The target is the antitoxin SocA-like Panacea domain-containing protein from Akkermansia, possibly a single domain of it: MANHTTTQKLCNWFIQQSTTKGRLLTPVKLNHLVILADWWHLHRNGGFLINERAEAWTSGPVLPSIYHEYKDQPPYSAIEHPSRRQPPLEEETDIIPFLEHIWNVYGKYTAQQLGRINTAPDSPWHQVQGRHGEAEHQQITREHVEAYFQSLTD

The starting design is a 65-residue minibinder: MLSIRELDKKVFIAFLEANGDLDKVIELFLKAGLMTKEQEKEIREKMKIPEKDFPIYKKILKKIN

Here is the predicted structure of the unmutated complex.
């Protein structure tokens, strides 16, 4: 609500962190980091951080714009440079401390480890995926994410 | 001397390890000389994490294993 940005600006921010810290960042890892940031933002602030919704794909939740940006490279190959086609995240935005917390907690983990988080039986992805059994790529809604964090609160 | 951003990172991680006891973390950082009283005020403002959120971080991280 008060804070809002684009998937691409968040991607570039995480890529800059990985380059600065020398940590491996793949398209799959990037996808999970942005999803975690967006879902945590909803829980903490009552609103999603980006307008794009993750979809329930066969192997896990996916932000389609991240998939399309990197579909022509192997999903586990390193991303080494921010996209020059996208503007940077504005420096005066107040989400930077929040994003730094997300990176500090999750950025040291592999794409596989982050995937285990986002595909766990109680995850929003698992709740949506089990309802259709088809590759419909259903959106993971606000209500799914809110229920997820509520269940972790209890 | 740590910058406020680096201090914020270290305090947040220590907060998780201390099961959400921010006062204990702040005390240790002040005693160790890693934080000033002026920095404490800013860190507490930034670390306004509801106590309910600490178990959530822990539960999510357990799924990695």
């Amino acid at each position: 609500m008060a804070n809002h940005t684009t998937t691409q600006k968040l991607c570039n921010w995480f890529i800059q962190q990985s380059t600065t810290k020398g940590r491996l960042l793949t398209p799959v890892k990037l996808n999970h980091l942005v999803i975690l940031a967006d879902w945590w933002h909803l829980h903490r602030n009552g609103g999603f951080l980006i307008n794009e919704r993750a979809e329930a794909w066969t192997s896990g939740p996916v932000l389609p714009s991240i998939y399309h940006e990197y579909k022509d490279q192997p999903p586990y190959s390193a991303i080494e440079h921010p996209s020059r086609r996208q503007p940077p995240l504005e420096e005066e935005t107040d989400i930077i401390p929040f994003l730094e917390h997300i990176w500090n907690v999750y950025g040291k983990y592999t794409a596989q480890q982050l995937g285990r988080i986002n595909t766990a039986p109680d995850s929003p992805w698992h709740q949506v995926q089990g309802r259709h059994g088809e590759a419909e790529h259903q959106q993971i809604t606000r209500e799914h994410v809110e229920a997820y964090f509520q269940s972790l609160t209890d | 001397m740590l910058s406020i951003r680096e201090l914020d990172k270290k305090v947040f991680i220590a907060f998780l390890e201390a099961n959400g006891d921010l006062d204990k973390v702040i005390e240790l950082f002040l005693k160790a000389g890693l934080m000033t009283k002026e920095q404490e005020k800013e860190i507490r403002e930034k670390m306004k994490i509801p106590e309910k959120d600490f178990p959530i971080y822990k539960k999510i991280l357990k799924k990695i294993n």

The site is mostly helical. Binder helix 1 lies against target Glu100, His101, Asn104 and Val105, while helix 3 covers a largely hydrophobic surface that includes target Trp40, Tyr106, Tyr109, Ile117 and Leu152. All structures and outcomes here are computed predictions, so real binding may differ.

## Step 1: p.Phe12Gln

Binder Phe12, in helix 1, rests against target His101 and Val105. With glutamine there, the design ranks worse than the start, which remains the baseline. The variant cannot be placed reliably on the target, so lost ring packing is only a possible explanation.

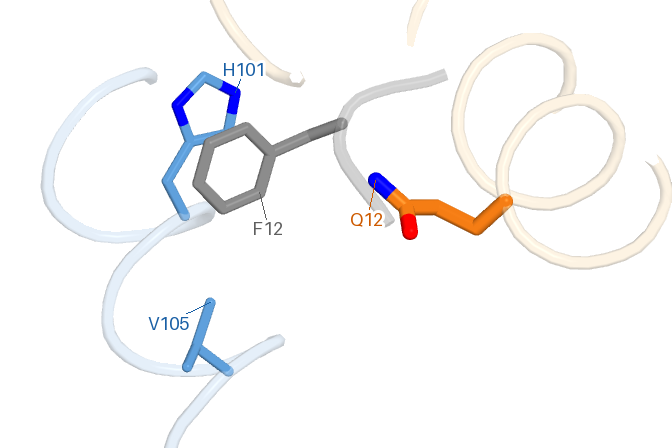
The p.Phe12Gln variant is laid onto the earlier pose beside target His101 and Val105, with the old side chain gray, the new one orange and target residues blue. Dashes in these pictures mark polar contacts in a single prediction; the discussion ignores those that don't recur across predictions.

## Step 2: p.Asp8Glu and p.Pro50His

In the binder, Asp8 of helix 1 hydrogen-bonds to target His101, while Pro50 of helix 3 has no consistent partner. The double substitution is predicted to bind far more tightly and becomes the baseline.

Glu8 keeps the hydrogen bond and adds packing against target His101. His50 also packs there and hydrogen-bonds to both target His101 and Arg44, and that arginine gains contacts with binder Ile49 and Tyr57. Histidine offers polar groups that proline lacks, so this bridge plausibly helps, but neither substitution is tested alone.

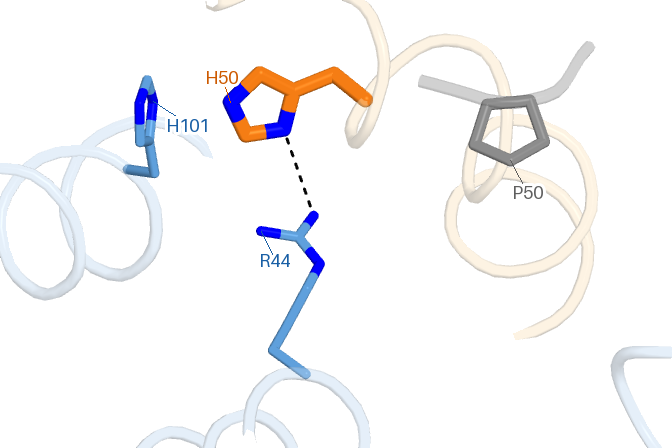
The p.Pro50His substitution is shown with target Arg44 and His101, the old binder laid onto the new pose.

## Step 3: p.Phe12Ile and p.Ile49Val

Binder Phe12 contacts target His101 and Val105, and binder Ile49 leans on target Arg44. This pair ranks lower than the baseline and is dropped. Val49 still reaches the arginine, whereas Ile12 only grazes the histidine. The hydrogen bonds from binder His50 to target His101 and from binder Tyr57 to target Arg44 also disappear, so a disturbed polar network may contribute.

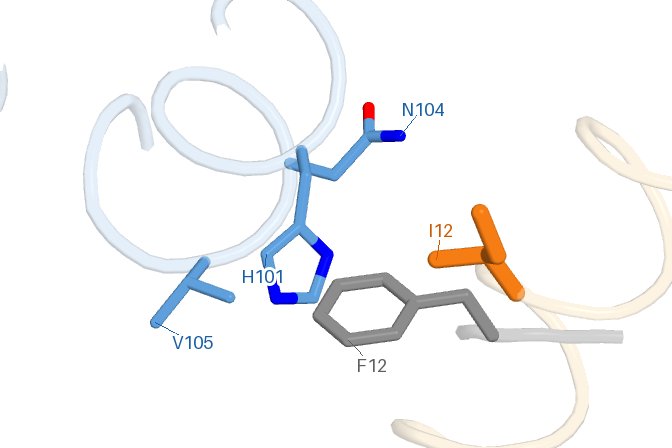
Target His101, Asn104 and Val105 are drawn around p.Phe12Ile.

## Step 4: p.Tyr57Val

Binder Tyr57, in helix 3, touches target Trp40 and Val105 and hydrogen-bonds to target Arg44. Valine is predicted to improve binding and is carried forward.

Val57 keeps only the tryptophan contact, but helix 1 gains packing: binder Phe12 and Leu16 reach target Asn104, and Leu16 also meets target Val105. Removing the bulky ring may let the binder settle more closely, outweighing the lost hydrogen bond.

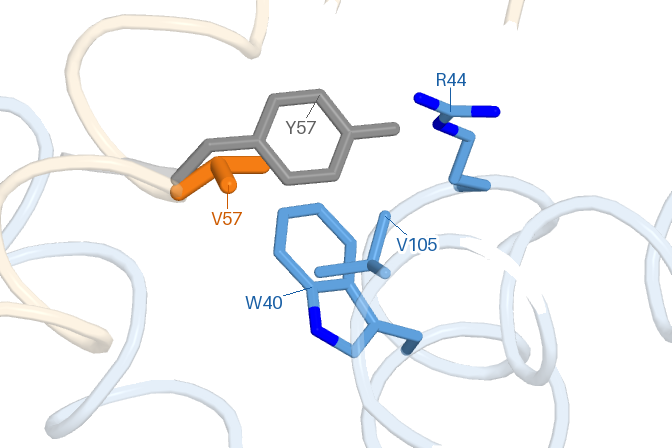
The p.Tyr57Val substitution appears with target Trp40, Arg44 and Val105.

## Step 5: p.Phe12Gln and p.Lys63Tyr

Binder Phe12 now covers target His101, Asn104 and Val105. Binder Lys63, in helix 3, lies along target Ile117 and Ala120, with a salt bridge to Asp122 and a hydrogen bond to Tyr148. Together the substitutions rank worse, and the baseline stands.

Gln12 hydrogen-bonds to target His101 and Asn104. Tyr63 touches target Ala120 and Pro121 but loses both of lysine's polar links. The missing charge is a plausible cost, though Gln12 was already unfavorable alone.

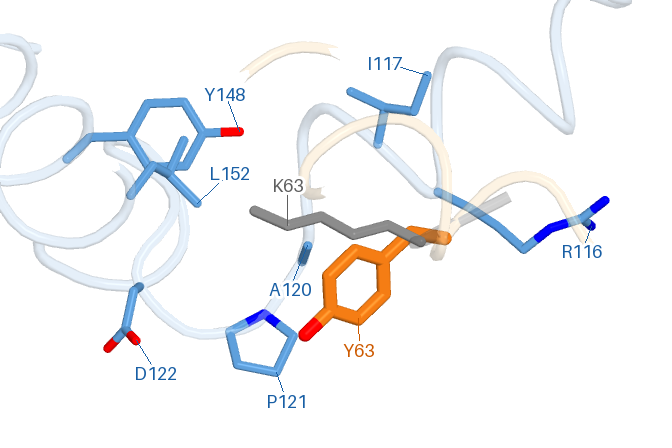
Target Ile117, Ala120, Pro121, Asp122 and Tyr148 surround p.Lys63Tyr.

## Step 6: p.Glu8Ser and p.Phe12Arg

Binder Glu8 by now only brushes target His101, beside the patch under binder Phe12. Replacing both leaves the ranking about the same, and neither substitution is kept. Ser8 has no stable contact, while Arg12 bonds to the backbone of target Pro97 and pairs with target Glu100, which loses its salt bridge to binder Arg5. New polar contacts may offset the lost packing.

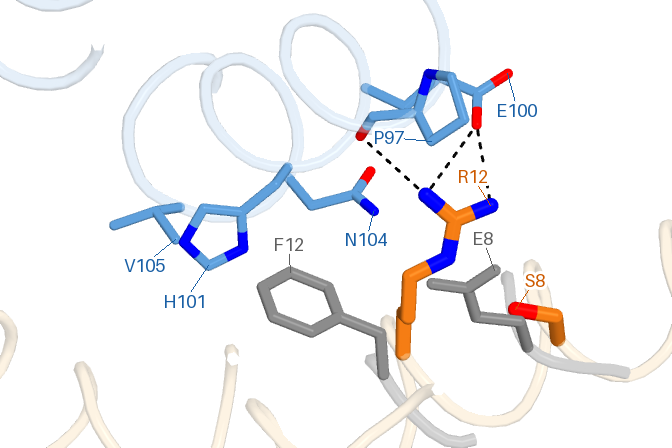
Both p.Phe12Arg and p.Glu8Ser are shown with target Pro97, Glu100 and His101.

## Step 7: p.Lys59Ala

Binder Lys59, in helix 3, lies against target Leu152 and hydrogen-bonds to its backbone. Predicted binding hardly changes with alanine, so the baseline stays. Ala59 makes only glancing contact, which suggests that the lysine's interactions add little, perhaps because water competes for the hydrogen bond.

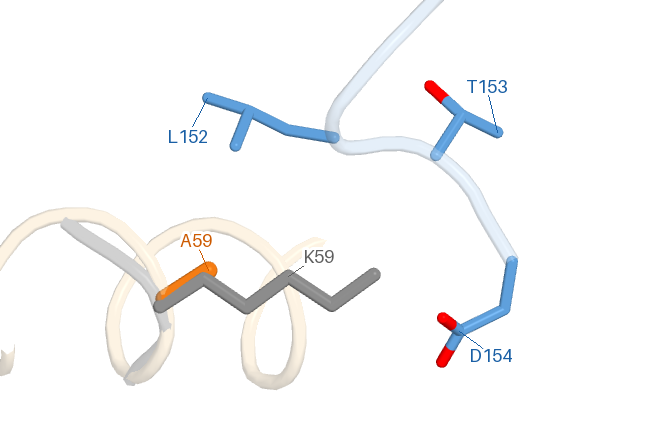
The p.Lys59Ala substitution sits beside target Leu152, Thr153 and Asp154.

## Step 8: p.Glu8Asp and p.Asp53Leu

Binder Glu8 scarcely contacts target His101. Binder Asp53, in helix 3, touches target Trp40, hydrogen-bonds to target His43 and forms a salt bridge with target Arg44. The variant ranks far lower and is discarded.

No dependable pose emerges. Leucine cannot replace a carboxylate's polar interactions, making it the likelier cause, although the pairing prevents firm attribution.

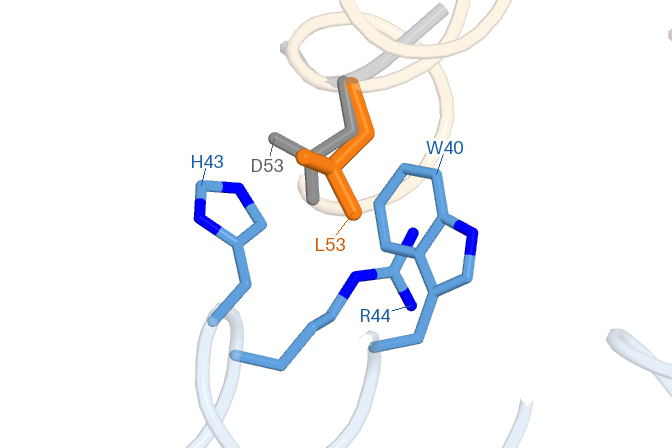
The variant carrying p.Asp53Leu is laid onto the earlier pose near target Trp40, His43 and Arg44.

## Step 9: p.Phe12Tyr

This adds a hydroxyl to the binder ring that covers target His101, Asn104 and Val105. The design is predicted to bind more weakly, so phenylalanine stays. Tyr12 touches the same residues, and the contacts do not explain the result. Partly burying an unpaired hydroxyl is one possibility.

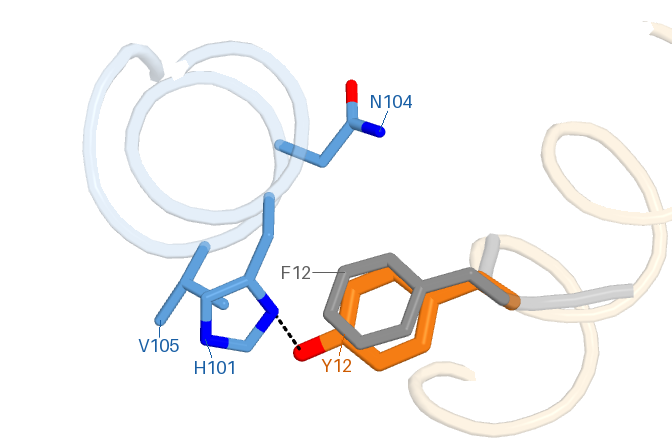
Target His101, Asn104 and Val105 frame p.Phe12Tyr.

## Step 10: p.Leu61Phe

Binder Leu61, in helix 3, nestles among target Val105, Tyr106 and Tyr109. Phenylalanine is predicted to impair binding and is not retained. Target Tyr106 loses contact with both this position and binder Ile60, although binder Lys59 gains a bond to the backbone of target Asp154. The rigid ring probably fits this spot less well.

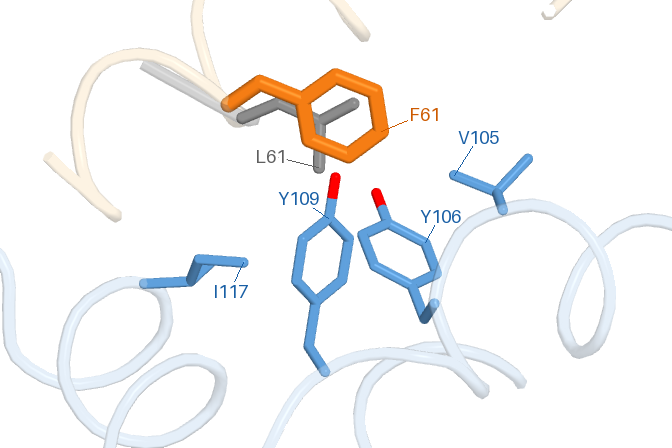
The p.Leu61Phe substitution is drawn among target Val105, Tyr106 and Tyr109.

## Step 11: p.Arg5His

Binder Arg5, in helix 1, forms a salt bridge with target Glu100. Histidine ranks about level, leaving the baseline in place. His5 merely skims target Pro97 and Glu100, so this salt bridge appears dispensable.

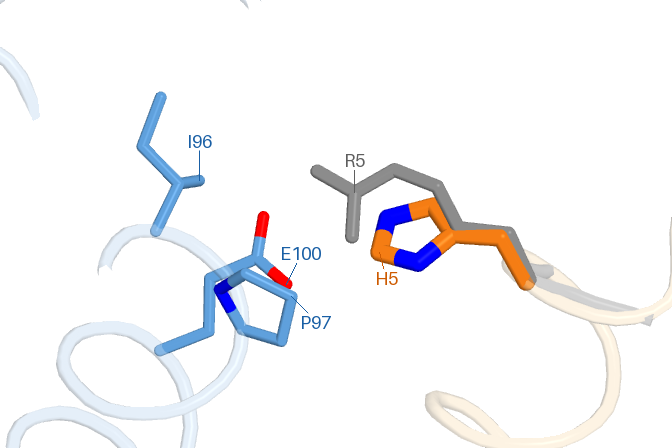
Target Ile96, Pro97 and Glu100 accompany p.Arg5His.

## Step 12: p.Lys63Arg

Binder Lys63 spans target Ile117, Ala120, Asp122 and Tyr148. Arginine makes no clear difference to predicted binding and is not adopted. It reproduces the packing, salt bridge and hydrogen bond, suggesting that either long, positive side chain serves.

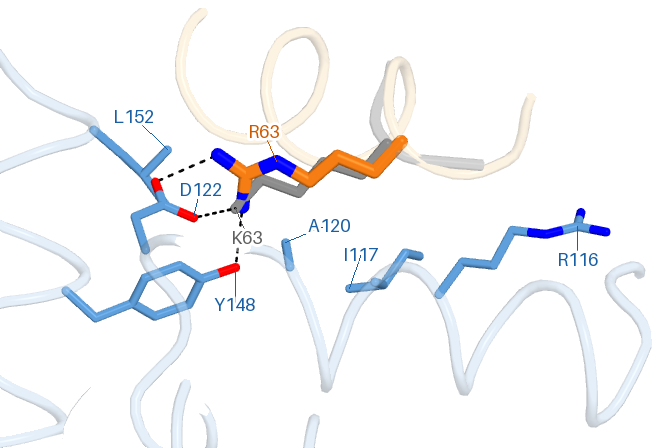
The p.Lys63Arg substitution appears with target Ile117, Ala120, Asp122 and Tyr148.

## Step 13: p.Lys59Arg

Binder Lys59 engages target Leu152 through packing and a backbone hydrogen bond. The ranking is essentially unchanged with arginine, and lysine stays. Arg59 keeps both interactions and adds a bond to the backbone of target Ser151. As with alanine, hydrogen bonding here seems to matter little.

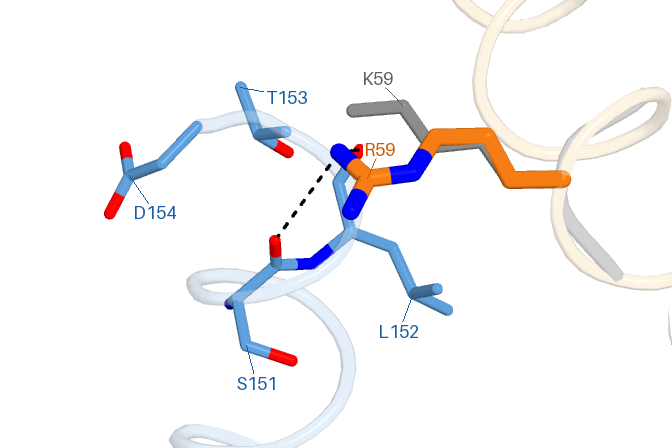
Target Ser151, Leu152, Thr153 and Asp154 are shown beside p.Lys59Arg.

## Step 14: p.Ile49Glu and p.Ile64Leu

Binder Ile49 touches target Arg44. Further along helix 3, binder Ile64 meets target Tyr109, Gln113 and Ile117, with a backbone hydrogen bond to target Arg116. The pair ranks much like the baseline and is not carried forward.

Despite its opposite charge, Glu49 hardly engages target Arg44. Leu64 preserves the packing but loses the hydrogen bond, and binder Leu61 slips off target Val105. These losses seem tolerable, unless the substitutions offset each other.

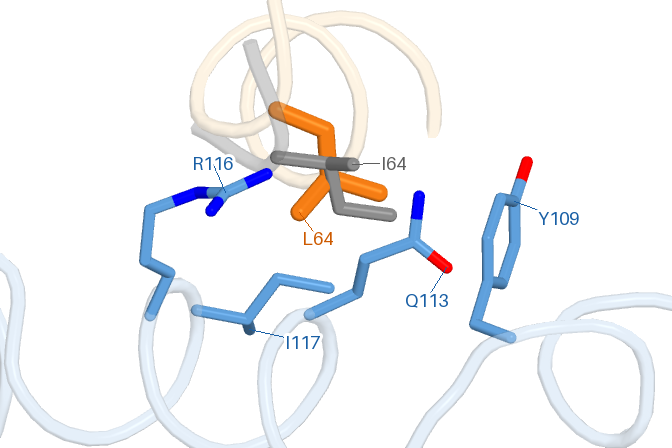
The p.Ile64Leu substitution is shown with target Tyr109, Gln113, Arg116 and Ile117.

## Step 15: p.Ile64Phe

An aromatic ring replaces binder Ile64 against target Tyr109, Gln113 and Ile117. The result ranks worse, so isoleucine remains. Phe64 keeps those partners, but the binder loses its hydrogen bonds to target Arg116 and Tyr148, and its Leu61 leaves target Val105. Each loss also occurs in a neutral step, so their combination or the ring's bulk may be responsible.

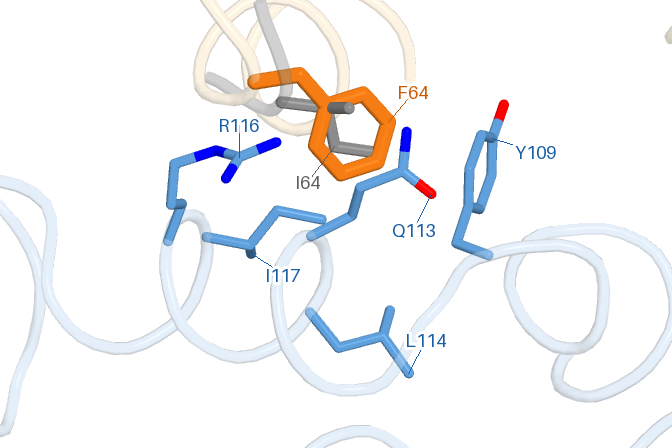
Target Tyr109, Gln113, Arg116 and Ile117 surround p.Ile64Phe.

## Step 16: p.Phe12His and p.Val57Leu

Binder Phe12 sits on target His101, Asn104 and Val105, and binder Val57 on target Trp40. Predicted binding is about equal, and the baseline holds. His12 packs against target His101 and Asn104 and hydrogen-bonds to the latter, while Leu57 extends to target Val105. Leucine may cover what histidine leaves open, though neither is tested separately.

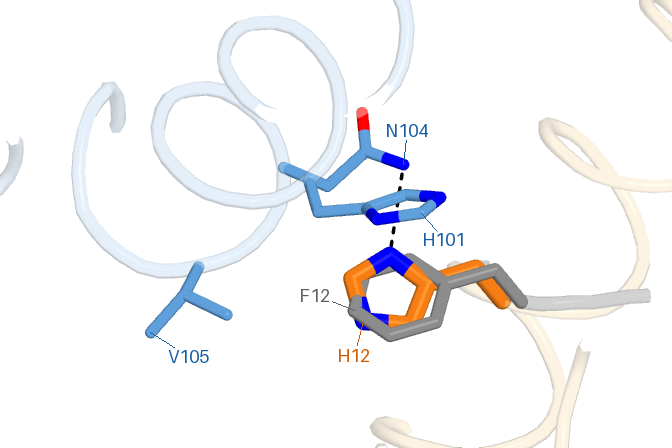
The p.Phe12His substitution lies beside target His101, Asn104 and Val105.

## The resulting design

The best design comes from step 4, carries p.Asp8Glu, p.Pro50His and p.Tyr57Val, and ranks far better than the start, with a confidently predicted interface: MLSIRELEKKVFIAFLEANGDLDKVIELFLKAGLMTKEQEKEIREKMKIHEKDFPIVKKILKKIN

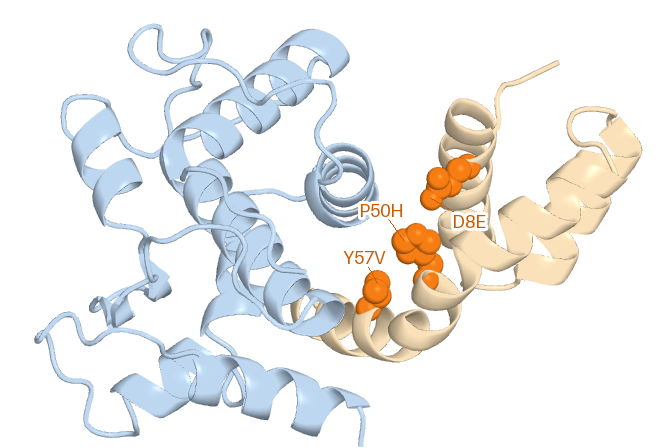
The whole complex shows the target in pale blue and the binder in pale orange, with side chains that differ from the start as orange spheres.

The predictions favor an aliphatic face on binder helix 3, where Ile56, Val57, Ile60, Leu61 and Ile64 cover the surface around target Trp40, Tyr106, Tyr109, Ile117 and Leu152. Positions 56 and 60 are untested, but at 57, 61 and 64 the aromatic residues rank below the aliphatic ones.

They also favor polar partners around that core: binder His50, introduced with Glu8, bridging target Arg44 and His101; binder Asp53 facing target His43 and Arg44; and lysine or arginine at binder position 63 for target Asp122. That evidence comes largely from paired substitutions.

At binder position 12, nothing tried beats phenylalanine, and arginine and histidine match it with a second substitution present. Binder positions 5 and 59 tolerate the changes tried. The predictions argue against glutamine or tyrosine at 12, large rings at 57, 61 or 64 and, less certainly, removing the charge at 53 or 63.